Engineering an antibody Fv against a cyanobacterial SRPBCC family protein

This site poses a problem of mixed charge. Glutamates cluster on a helix, arginines and lysines lie nearby, and small or uncharged side chains fill the spaces between. An antibody must replace the water around these groups with suitable partners while fitting the shape of the surface.

Target, an SRPBCC family protein from Cyanophyceae: MLLPSQVTASRSAELKASQARVFQTVTNIEEQTEWRKDIKSVRVHPSGKSWTEETTAGTIIDFEVRHKEQNVRFDIEFVSKQGFSGSWVRVFIPSSNGTMVQITETIEIQNPIFRVMSRIFGFTDKFIDTYLTQLKEAVENR

Starting Fv: VH: QVQLQQSGAELVKPGASVKLSCKASGYTFIRYRMNWVRQRPEQGLEWIGWIGPLNGRTQYNEKFKGKATLTTDTSSSTAYMQLSRLTSEDSAVYFCARGSGQNGIAYWGQGTLVTVSA VL: DIVMTQSPATLSVTPGDRVSLSCRASQSINEFLHWYQQKSHESPRLLIKYASELLSGIPSRFSGSGSGSDFTLSINSVEPEDVGVYYCQNGNSRRFTFGAGTKLELK

Structure prediction before any mutation:
Amino acid sequence: MLLPSQVTASRSAELKASQARVFQTVTNIEEQTEWRKDIKSVRVHPSGKSWTEETTAGTIIDFEVRHKEQNVRFDIEFVSKQGFSGSWVRVFIPSSNGTMVQITETIEIQNPIFRVMSRIFGFTDKFIDTYLTQLKEAVENR
Amino acid sequence: QVQLQQSGAELVKPGASVKLSCKASGYTFIRYRMNWVRQRPEQGLEWIGWIGPLNGRTQYNEKFKGKATLTTDTSSSTAYMQLSRLTSEDSAVYFCARGSGQNGIAYWGQGTLVTVSA
Amino acid sequence: DIVMTQSPATLSVTPGDRVSLSCRASQSINEFLHWYQQKSHESPRLLIKYASELLSGIPSRFSGSGSGSDFTLSINSVEPEDVGVYYCQNGNSRRFTFGAGTKLELK
Repeated sequence: MLLPSQVTASRSAELKASQARVFQTVTNIEEQTEWRKDIKSVRVHPSGKSWTEETTAGTIIDFEVRHKEQNVRFDIEFVSKQGFSGSWVRVFIPSSNGTMVQITETIEIQNPIFRVMSRIFGFTDKFIDTYLTQLKEAVENR
Repeated sequence: QVQLQQSGAELVKPGASVKLSCKASGYTFIRYRMNWVRQRPEQGLEWIGWIGPLNGRTQYNEKFKGKATLTTDTSSSTAYMQLSRLTSEDSAVYFCARGSGQNGIAYWGQGTLVTVSA
Repeated sequence: DIVMTQSPATLSVTPGDRVSLSCRASQSINEFLHWYQQKSHESPRLLIKYASELLSGIPSRFSGSGSGSDFTLSINSVEPEDVGVYYCQNGNSRRFTFGAGTKLELK
């Protein structure tokens, strides 16, 4: 029995920071390693609209901006030679105490073995949760 | 604690080049960009550029393109700035500084005085 | 690039004065404005982040305000050790710029 090759997940978090501060932190690709502890390196390509991340676990992921609306929305696509690709849609909504961030991840896992492993260990959900936890720390602890 | 120790004062002739160093300690060097800032006598602060130590990516103030070249040596946690074709207008104190525009520049080296004199 | 305009260029004061230093950005930089103090023969010292947030160890007589394009650094009661040059810095880009500075001096 094969699991579905495409998975969608959504997570949200309330951040006690202005919409502009959250958006700038998220979109400042050059500085991601300063607050994202699970990222070993970031290489921004000459255009400035694509970049490559290497995780501390050795995963190489290529990113490209698909949509950027100042302070409101930041969409990216990604692909990894390790057999997955997908997108993140990030929406930034003002709230009474700061900013609500919603992340919708759609991921295609090409390798059936990786599909099973991802489901068993919850990698997609853990990646979003780790990202939001570190983002919260970055924008609230300054 | 974060410390940025800069190389000593330089006295050089017009037309020469000089290479300034900034040795970092107290933090993971490759995770943070290094900035360079010029301050000419009786004048304000001028951002020269920054360099990402791991990948060597740079961003320069247009005014300093062709004048300044930023490099790093990650094995010694040292950032470098080479200034070429020096003129009297290049006489200044040069700072290295760790920080970002978004978060402010909290860590500064002590500055290196460069004097260009015939 | 965003131009940062500081005024006045020089401010002569008497200890105890309440003073205000102005910084204007050529376009909105939201809250991303930082203030530095530089005393003679020293490196700049970061005083205030994000327009209004004092760094640890900075005397409470310093305060910052503003958002968007107009910012103010205030010193409630100037002390002799506050003499120096104050710079504002745009933090809303990968490239950052400083204002020309305001020199604070004693009469």

Nothing here is measured in a laboratory: all structures are predicted, and each effect is judged from the computed interface. Antibody residues are labeled VH or VL and numbered sequentially along each chain; unlabeled residues belong to the target. Each step is compared with the reference, the best design up to that point.

Step 1. Think of VH Tyr32His + VH Gly101Leu as a predicted downgrade to binding. In the reference, VH Tyr32 of CDR-H1 lies against Glu34, while VH Gly101 of CDR-H3 has no lasting contact. The mutations shrink the ring and add bulk to a flexible loop position. The variant cannot be placed reliably, so the cause is unresolved, and the starting design remains the reference.

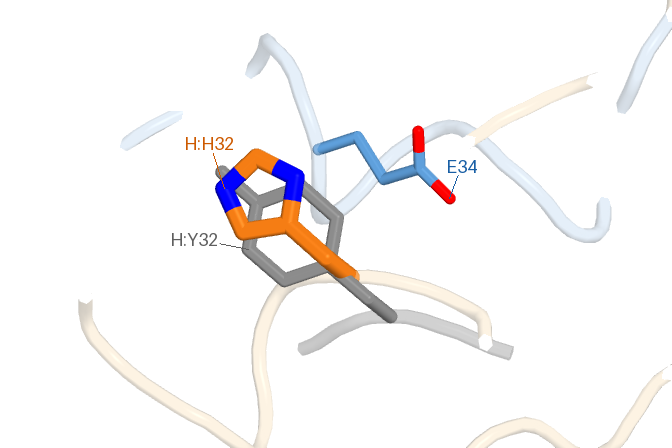
VH Tyr32His beside Glu34, with the old side chain in gray, the new in orange and target residues in blue. Dashes in these pictures mark polar contacts in a single prediction; a bond that most other predictions lack is treated as absent in the text.

Step 2. Engineered into the reference, VH Gln102Tyr + VL Phe32Ser is predicted to loosen binding greatly. VH Gln102 in CDR-H3 rests on Gln24 and hydrogen-bonds to Thr25, and VL Phe32 in CDR-L1 covers Ala20, Arg21 and Gln24. No dependable binding mode emerges. Serine may be too small to cover that patch, or tyrosine too bulky for its loop. Both are discarded.

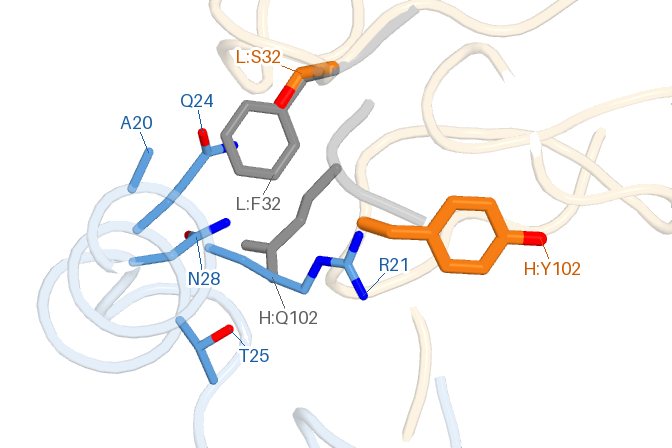
VH Gln102Tyr + VL Phe32Ser laid onto the earlier design's pose, near Ala20, Arg21, Gln24, Thr25 and Asn28.

Step 3. What is modeled here is VH Arg31Val + VH Asn103Tyr + VL Asn92Tyr, and it appears to impair binding severely. VH Arg31 in CDR-H1 hydrogen-bonds to the backbone of Thr33, Arg36 and Ile39, which a valine side chain cannot do. VH Asn103 only grazes Glu31 and Glu34, as VL Asn92 does Gln24. Losing the arginine is a plausible cause, but the variant's position is uncertain and the set is dropped.

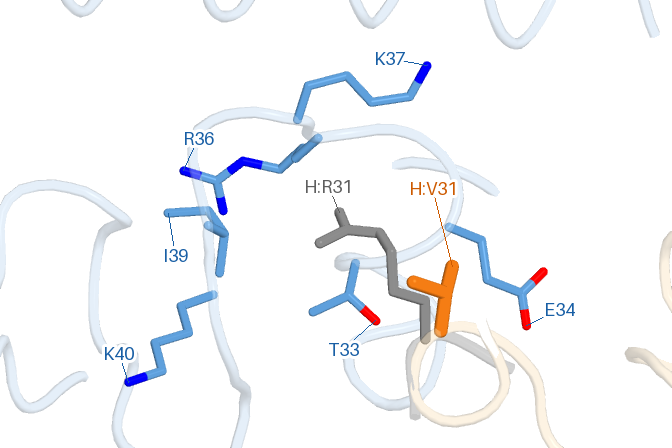
VH Arg31Val laid onto the earlier design's pose, near Thr33, Arg36 and Ile39.

Step 4. Think of VH Leu54Arg + VL Glu53Asp as roughly neutral for predicted binding. In CDR-H2, VH Arg54 keeps the leucine's contact with Ser41 and gains a salt bridge to Glu54, but approaches the like charge of Lys40; these effects may cancel. The shorter VL Asp53 in CDR-L2 still pairs with Arg21, while VL Asn30 leaves Ala20. The reference stands.

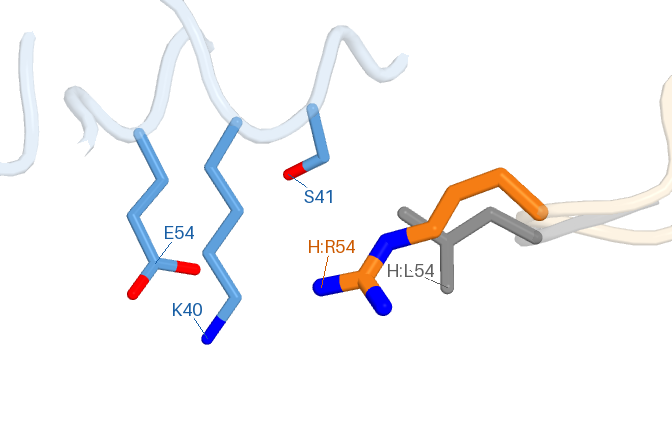
VH Leu54Arg with Lys40, Ser41 and Glu54.

Step 5. Introduced into the reference, VH Arg31Ser + VL Gly91Leu loosens predicted binding. Serine lacks the reach of VH Arg31 toward the backbone of Arg36 and Ile39. VL Gly91 in CDR-L3 bonds to Gln24 through its own backbone, an approach that leucine might crowd. With no trustworthy model of the complex, either explanation remains possible, and neither mutation is kept.

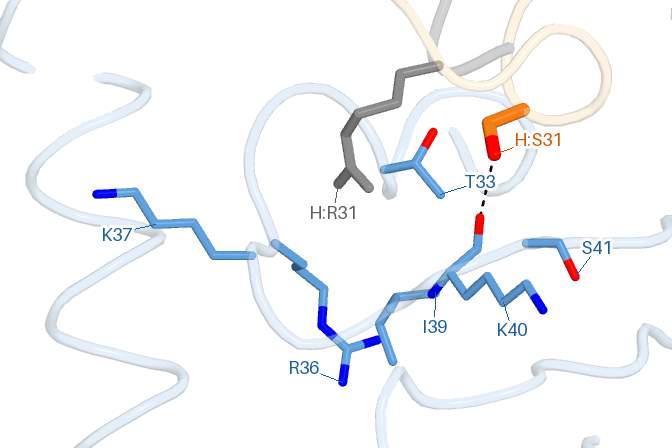
VH Arg31Ser near Thr33, Arg36 and Ile39.

Step 6. The modeled change is VL Asn30Asp + VL Asn92Tyr, and it appears to enhance binding. VL Asp30 in CDR-L1 sits against Ala20 as the asparagine did. VL Tyr92 in CDR-L3 still only brushes Gln24, and now Gln70 too, while VH Arg57 slips off Val44. A negative charge may suit the neighborhood of Arg21, but the contacts do not explain the gain. This variant becomes the reference.

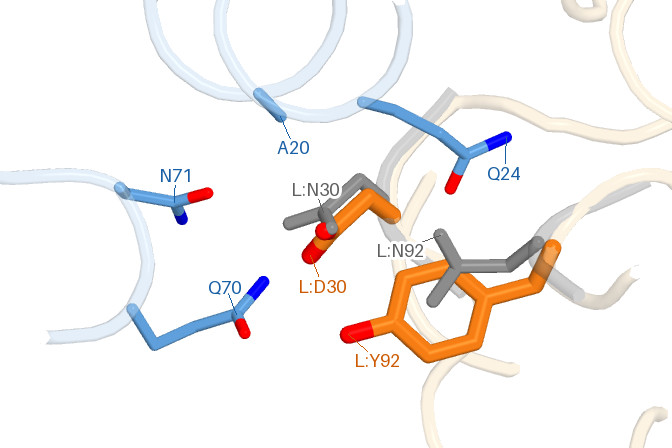
VL Asn30Asp + VL Asn92Tyr with Ala20, Gln24, Gln70 and Asn71.

Step 7. Think of VL Glu31Asp + VL Phe32Leu as a large predicted downgrade. Both CDR-L1 side chains get smaller. VL Asp31 keeps the hydrogen bond to Ser18 but loses the glutamate's packing and salt bridge with Arg21. VL Leu32 retains Ala20 and Gln24 but also releases Arg21, which now lies near the positive framework residue VL Lys49. Withdrawing these partners together may be costly in this design. The reference is unchanged.

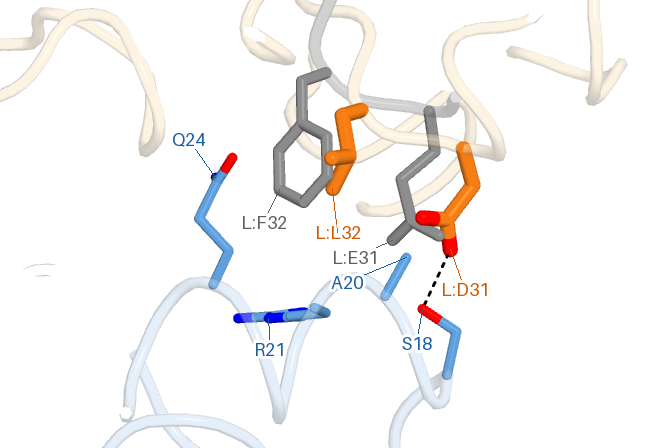
VL Glu31Asp + VL Phe32Leu with Ser18, Ala20, Arg21 and Gln24.

Step 8. Built into the reference, VL Phe32Ser + VL Tyr50Val is expected to loosen binding sharply. VL Phe32 and the CDR-L2 residue VL Tyr50 both lie against Arg21, and aromatic faces suit the flat, charged end of arginine. Removing both rings probably leaves too little surface there, although the variant finds no convincing placement. It is set aside.

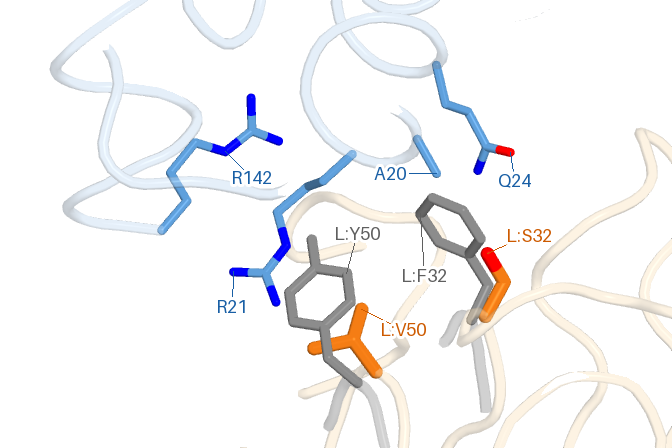
VL Phe32Ser + VL Tyr50Val laid onto the earlier design's pose, near Ala20, Arg21, Gln24 and Arg142.

Step 9. What is modeled in this case is VL Tyr50Asp + VL Tyr92Glu, and it appears to impair binding heavily. Acids replace the ring against Arg21 and the ring skimming Gln24 and Gln70. Aspartate complements arginine in charge, yet no clear binding geometry results. Charge may be a poor substitute for tyrosine's broad surface, and the reference keeps both rings.

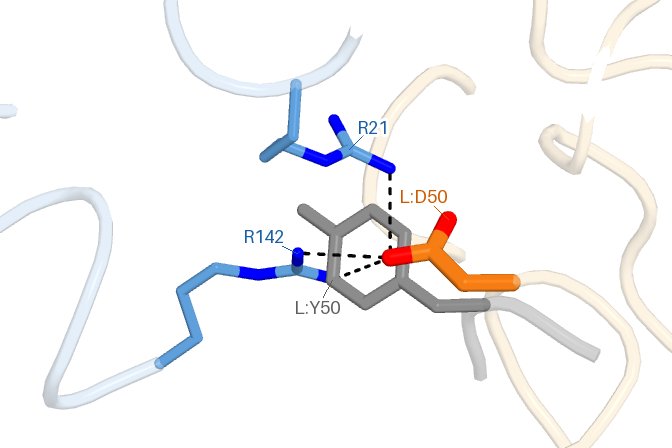
VL Tyr50Asp near Arg21 and Arg142.

Step 10. Think of VH Gly101Leu + VH Ile105Leu + VL Phe32Leu as a major downgrade to computed binding. Neither CDR-H3 position holds the target steadily in the reference, so those mutations could act through loop shape. The VL mutation removes the ring over Ala20, Arg21 and Gln24. The predicted complex is too uncertain to separate these effects, and none is retained.

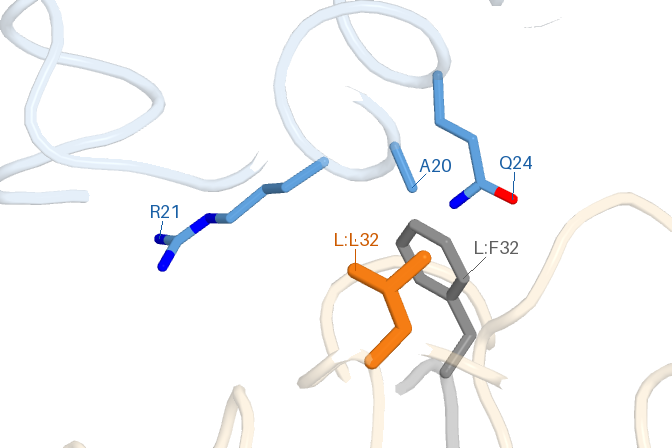
VL Phe32Leu near Ala20, Arg21 and Gln24.

Step 11. Engineered into the reference, VH Tyr32His + VH Gly101Leu + VH Gln102Gly is predicted to tighten binding greatly. VH His32 still lies against Glu34 and now hydrogen-bonds to it. VH Leu101 gains contact with Glu31, Glu34 and Ala138. VH Gly102 gives up the glutamine's contacts with Gln24, Thr25 and Asn28 and bonds to Glu31 through its backbone, while VH Ser100 releases that residue. VH Asn55 also engages Arg43 and Val44. Since steps 1 and 10 place the same leucine beside VH Gln102, the new glycine may give the loop freedom to seat it, though other residues differ too. This variant becomes the reference.

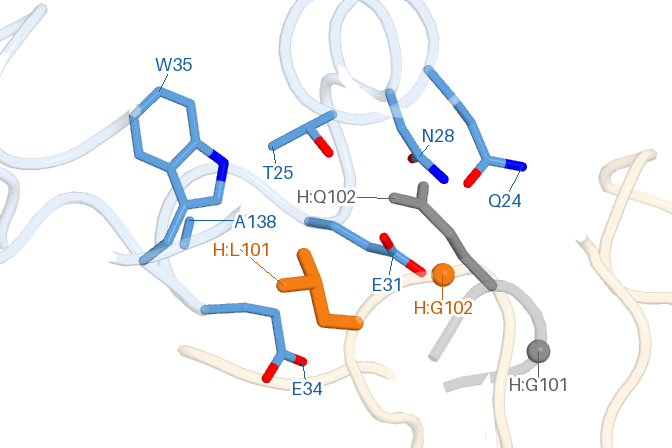
VH Gly101Leu + VH Gln102Gly with Gln24, Thr25, Asn28, Glu31, Glu34, Trp35 and Ala138.

Step 12. Next modeled is VH Trp50Gly + VH Gly104Leu, which appears to impair binding markedly. VH Trp50 in CDR-H2 presses against Glu30, and glycine forfeits that contact. VH Leu104, like the glycine before it, has no stable partner. VH Arg33 trades packing on Glu30 for a salt bridge, and VH Leu101 leaves Glu31. The missing indole probably leaves a gap, though the added leucine could also disturb CDR-H3. Both are rejected.

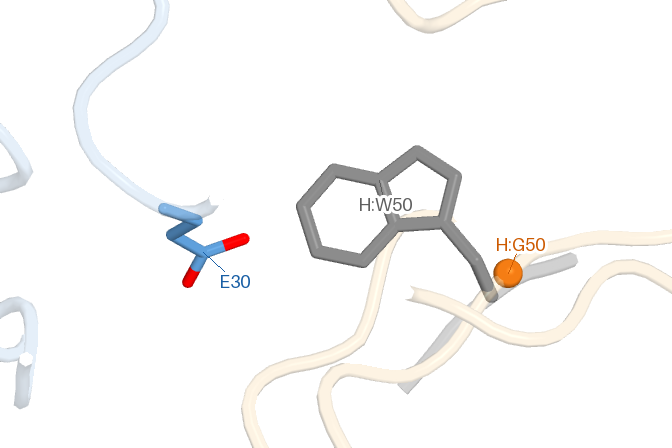
VH Trp50Gly beside Glu30.

Step 13. Think of VH Arg33Asn + VH Arg57Trp + VL Gly91Gln as a steep downgrade to predicted binding. The salt bridges from VH Arg33 in CDR-H1 to Glu31 and from VH Arg57 in CDR-H2 to Glu30 disappear. VH Asn33 scarcely reaches Glu31 and Glu34, VH Trp57 keeps only the contact with Val44, and VH Arg31 loses part of its hold on Thr33. Because VL Gln91 preserves the backbone bond to Gln24, lost charge pairing is the likelier cause. The reference stands.

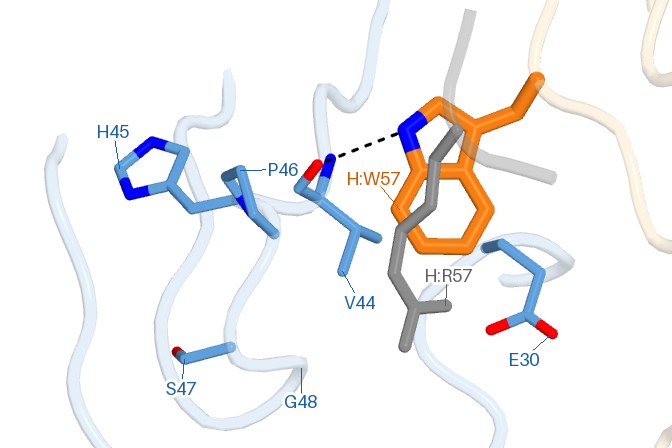
VH Arg57Trp near Glu30 and Val44.

Step 14. Placed in the reference, VL Tyr50Gly + VL Glu53Lys is predicted to loosen binding. Arg21 loses both its tyrosine cover and its salt bridge from CDR-L2. VL Gly50 makes no persistent contact, and VL Lys53 merely grazes Arg142. Farther off, VH His32 and VH Gly102 lose their hydrogen bonds to Glu34 and Glu31, suggesting that the whole Fv shifts. Neither mutation is carried forward.

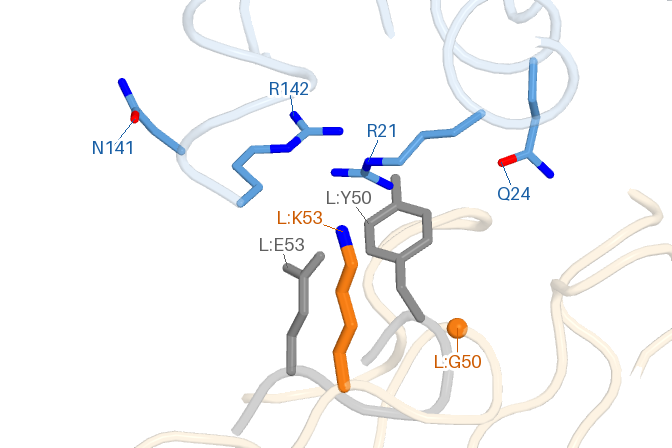
VL Tyr50Gly + VL Glu53Lys with Arg21, Gln24, Asn141 and Arg142.

Step 15. What is modeled here is VH Asn55Tyr + VL Phe32Leu, and it appears to enhance binding. In CDR-H2, VH Tyr55 trades the asparagine's bond to the Val44 backbone for one to Ser41, and lies along Val42 and Arg43 of the strand. VL Leu32 holds Ala20 and Gln24 but releases Arg21. VH Leu101 gains Trp35 and a backbone bond to Glu34, and VL Asp30 bonds to Asn71. The VH His32 bond to Glu34 and the VL Glu31 salt bridge to Arg21 are lost. Given steps 7 and 10, the effect of VL Leu32 may depend on its surroundings, and neither mutation can be credited alone. This variant becomes the reference.

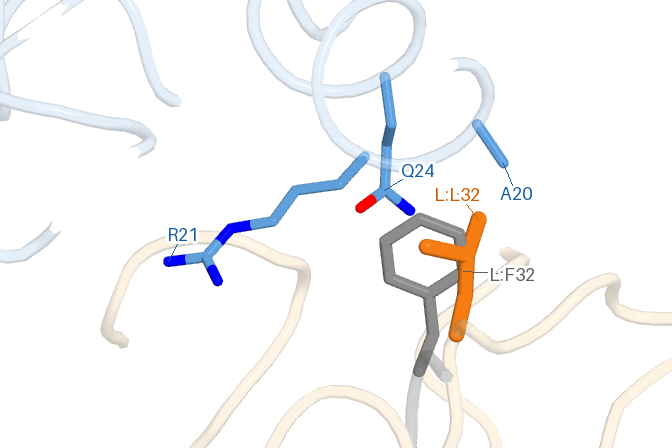
VL Phe32Leu with Ala20, Arg21 and Gln24.

The step 15 design is the best overall, with a confidently modeled interface and predicted binding far better than at the start. It carries VH Tyr32His + Asn55Tyr + Gly101Leu + Gln102Gly and VL Asn30Asp + Phe32Leu + Asn92Tyr.

Final Fv: VH: QVQLQQSGAELVKPGASVKLSCKASGYTFIRHRMNWVRQRPEQGLEWIGWIGPLYGRTQYNEKFKGKATLTTDTSSSTAYMQLSRLTSEDSAVYFCARGSLGNGIAYWGQGTLVTVSA VL: DIVMTQSPATLSVTPGDRVSLSCRASQSIDELLHWYQQKSHESPRLLIKYASELLSGIPSRFSGSGSGSDFTLSINSVEPEDVGVYYCQNGYSRRFTFGAGTKLELK

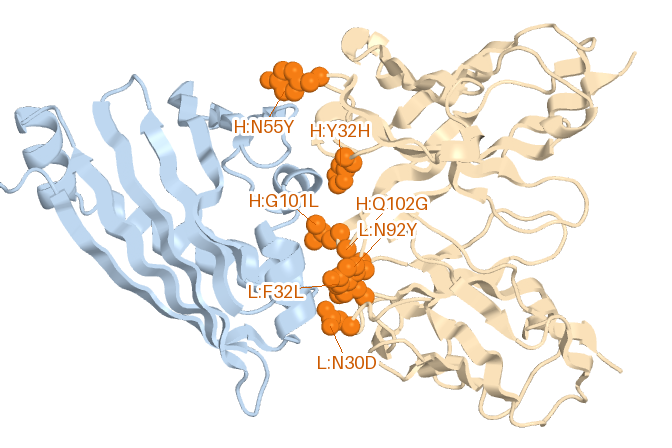
The final complex, with the target in pale blue, the Fv in pale orange and side chains that differ from the start as orange spheres.

On the acidic helix, the predictions favor positive charge backed by close packing. VH Arg33 pairs with Glu31, VH Arg57 and VL Arg94 pair with Glu30, and VH Trp50 lies against Glu30. VH Arg31 supplies a long hydrogen-bond donor for the backbone of Thr33 and Ile39. In CDR-H3, hydrophobic VH Leu101 beside flexible VH Gly102 suits Glu31, Glu34 and Trp35, while VH His32 rests on Glu34 and VH Tyr55 covers the nearby strand.

Around Arg21, they favor an aromatic ring at VL 50 and an acid at VL 53, with a sizable hydrophobic residue at VL 32 over Ala20 and Gln24. They disfavor variants that remove the arginines at VH 31, 33 and 57, strip the rings from VH 50 or VL 50, shrink VL 32 to serine or reverse the charge at VL 53. Every step combines mutations, so these preferences are inferences about residues working together.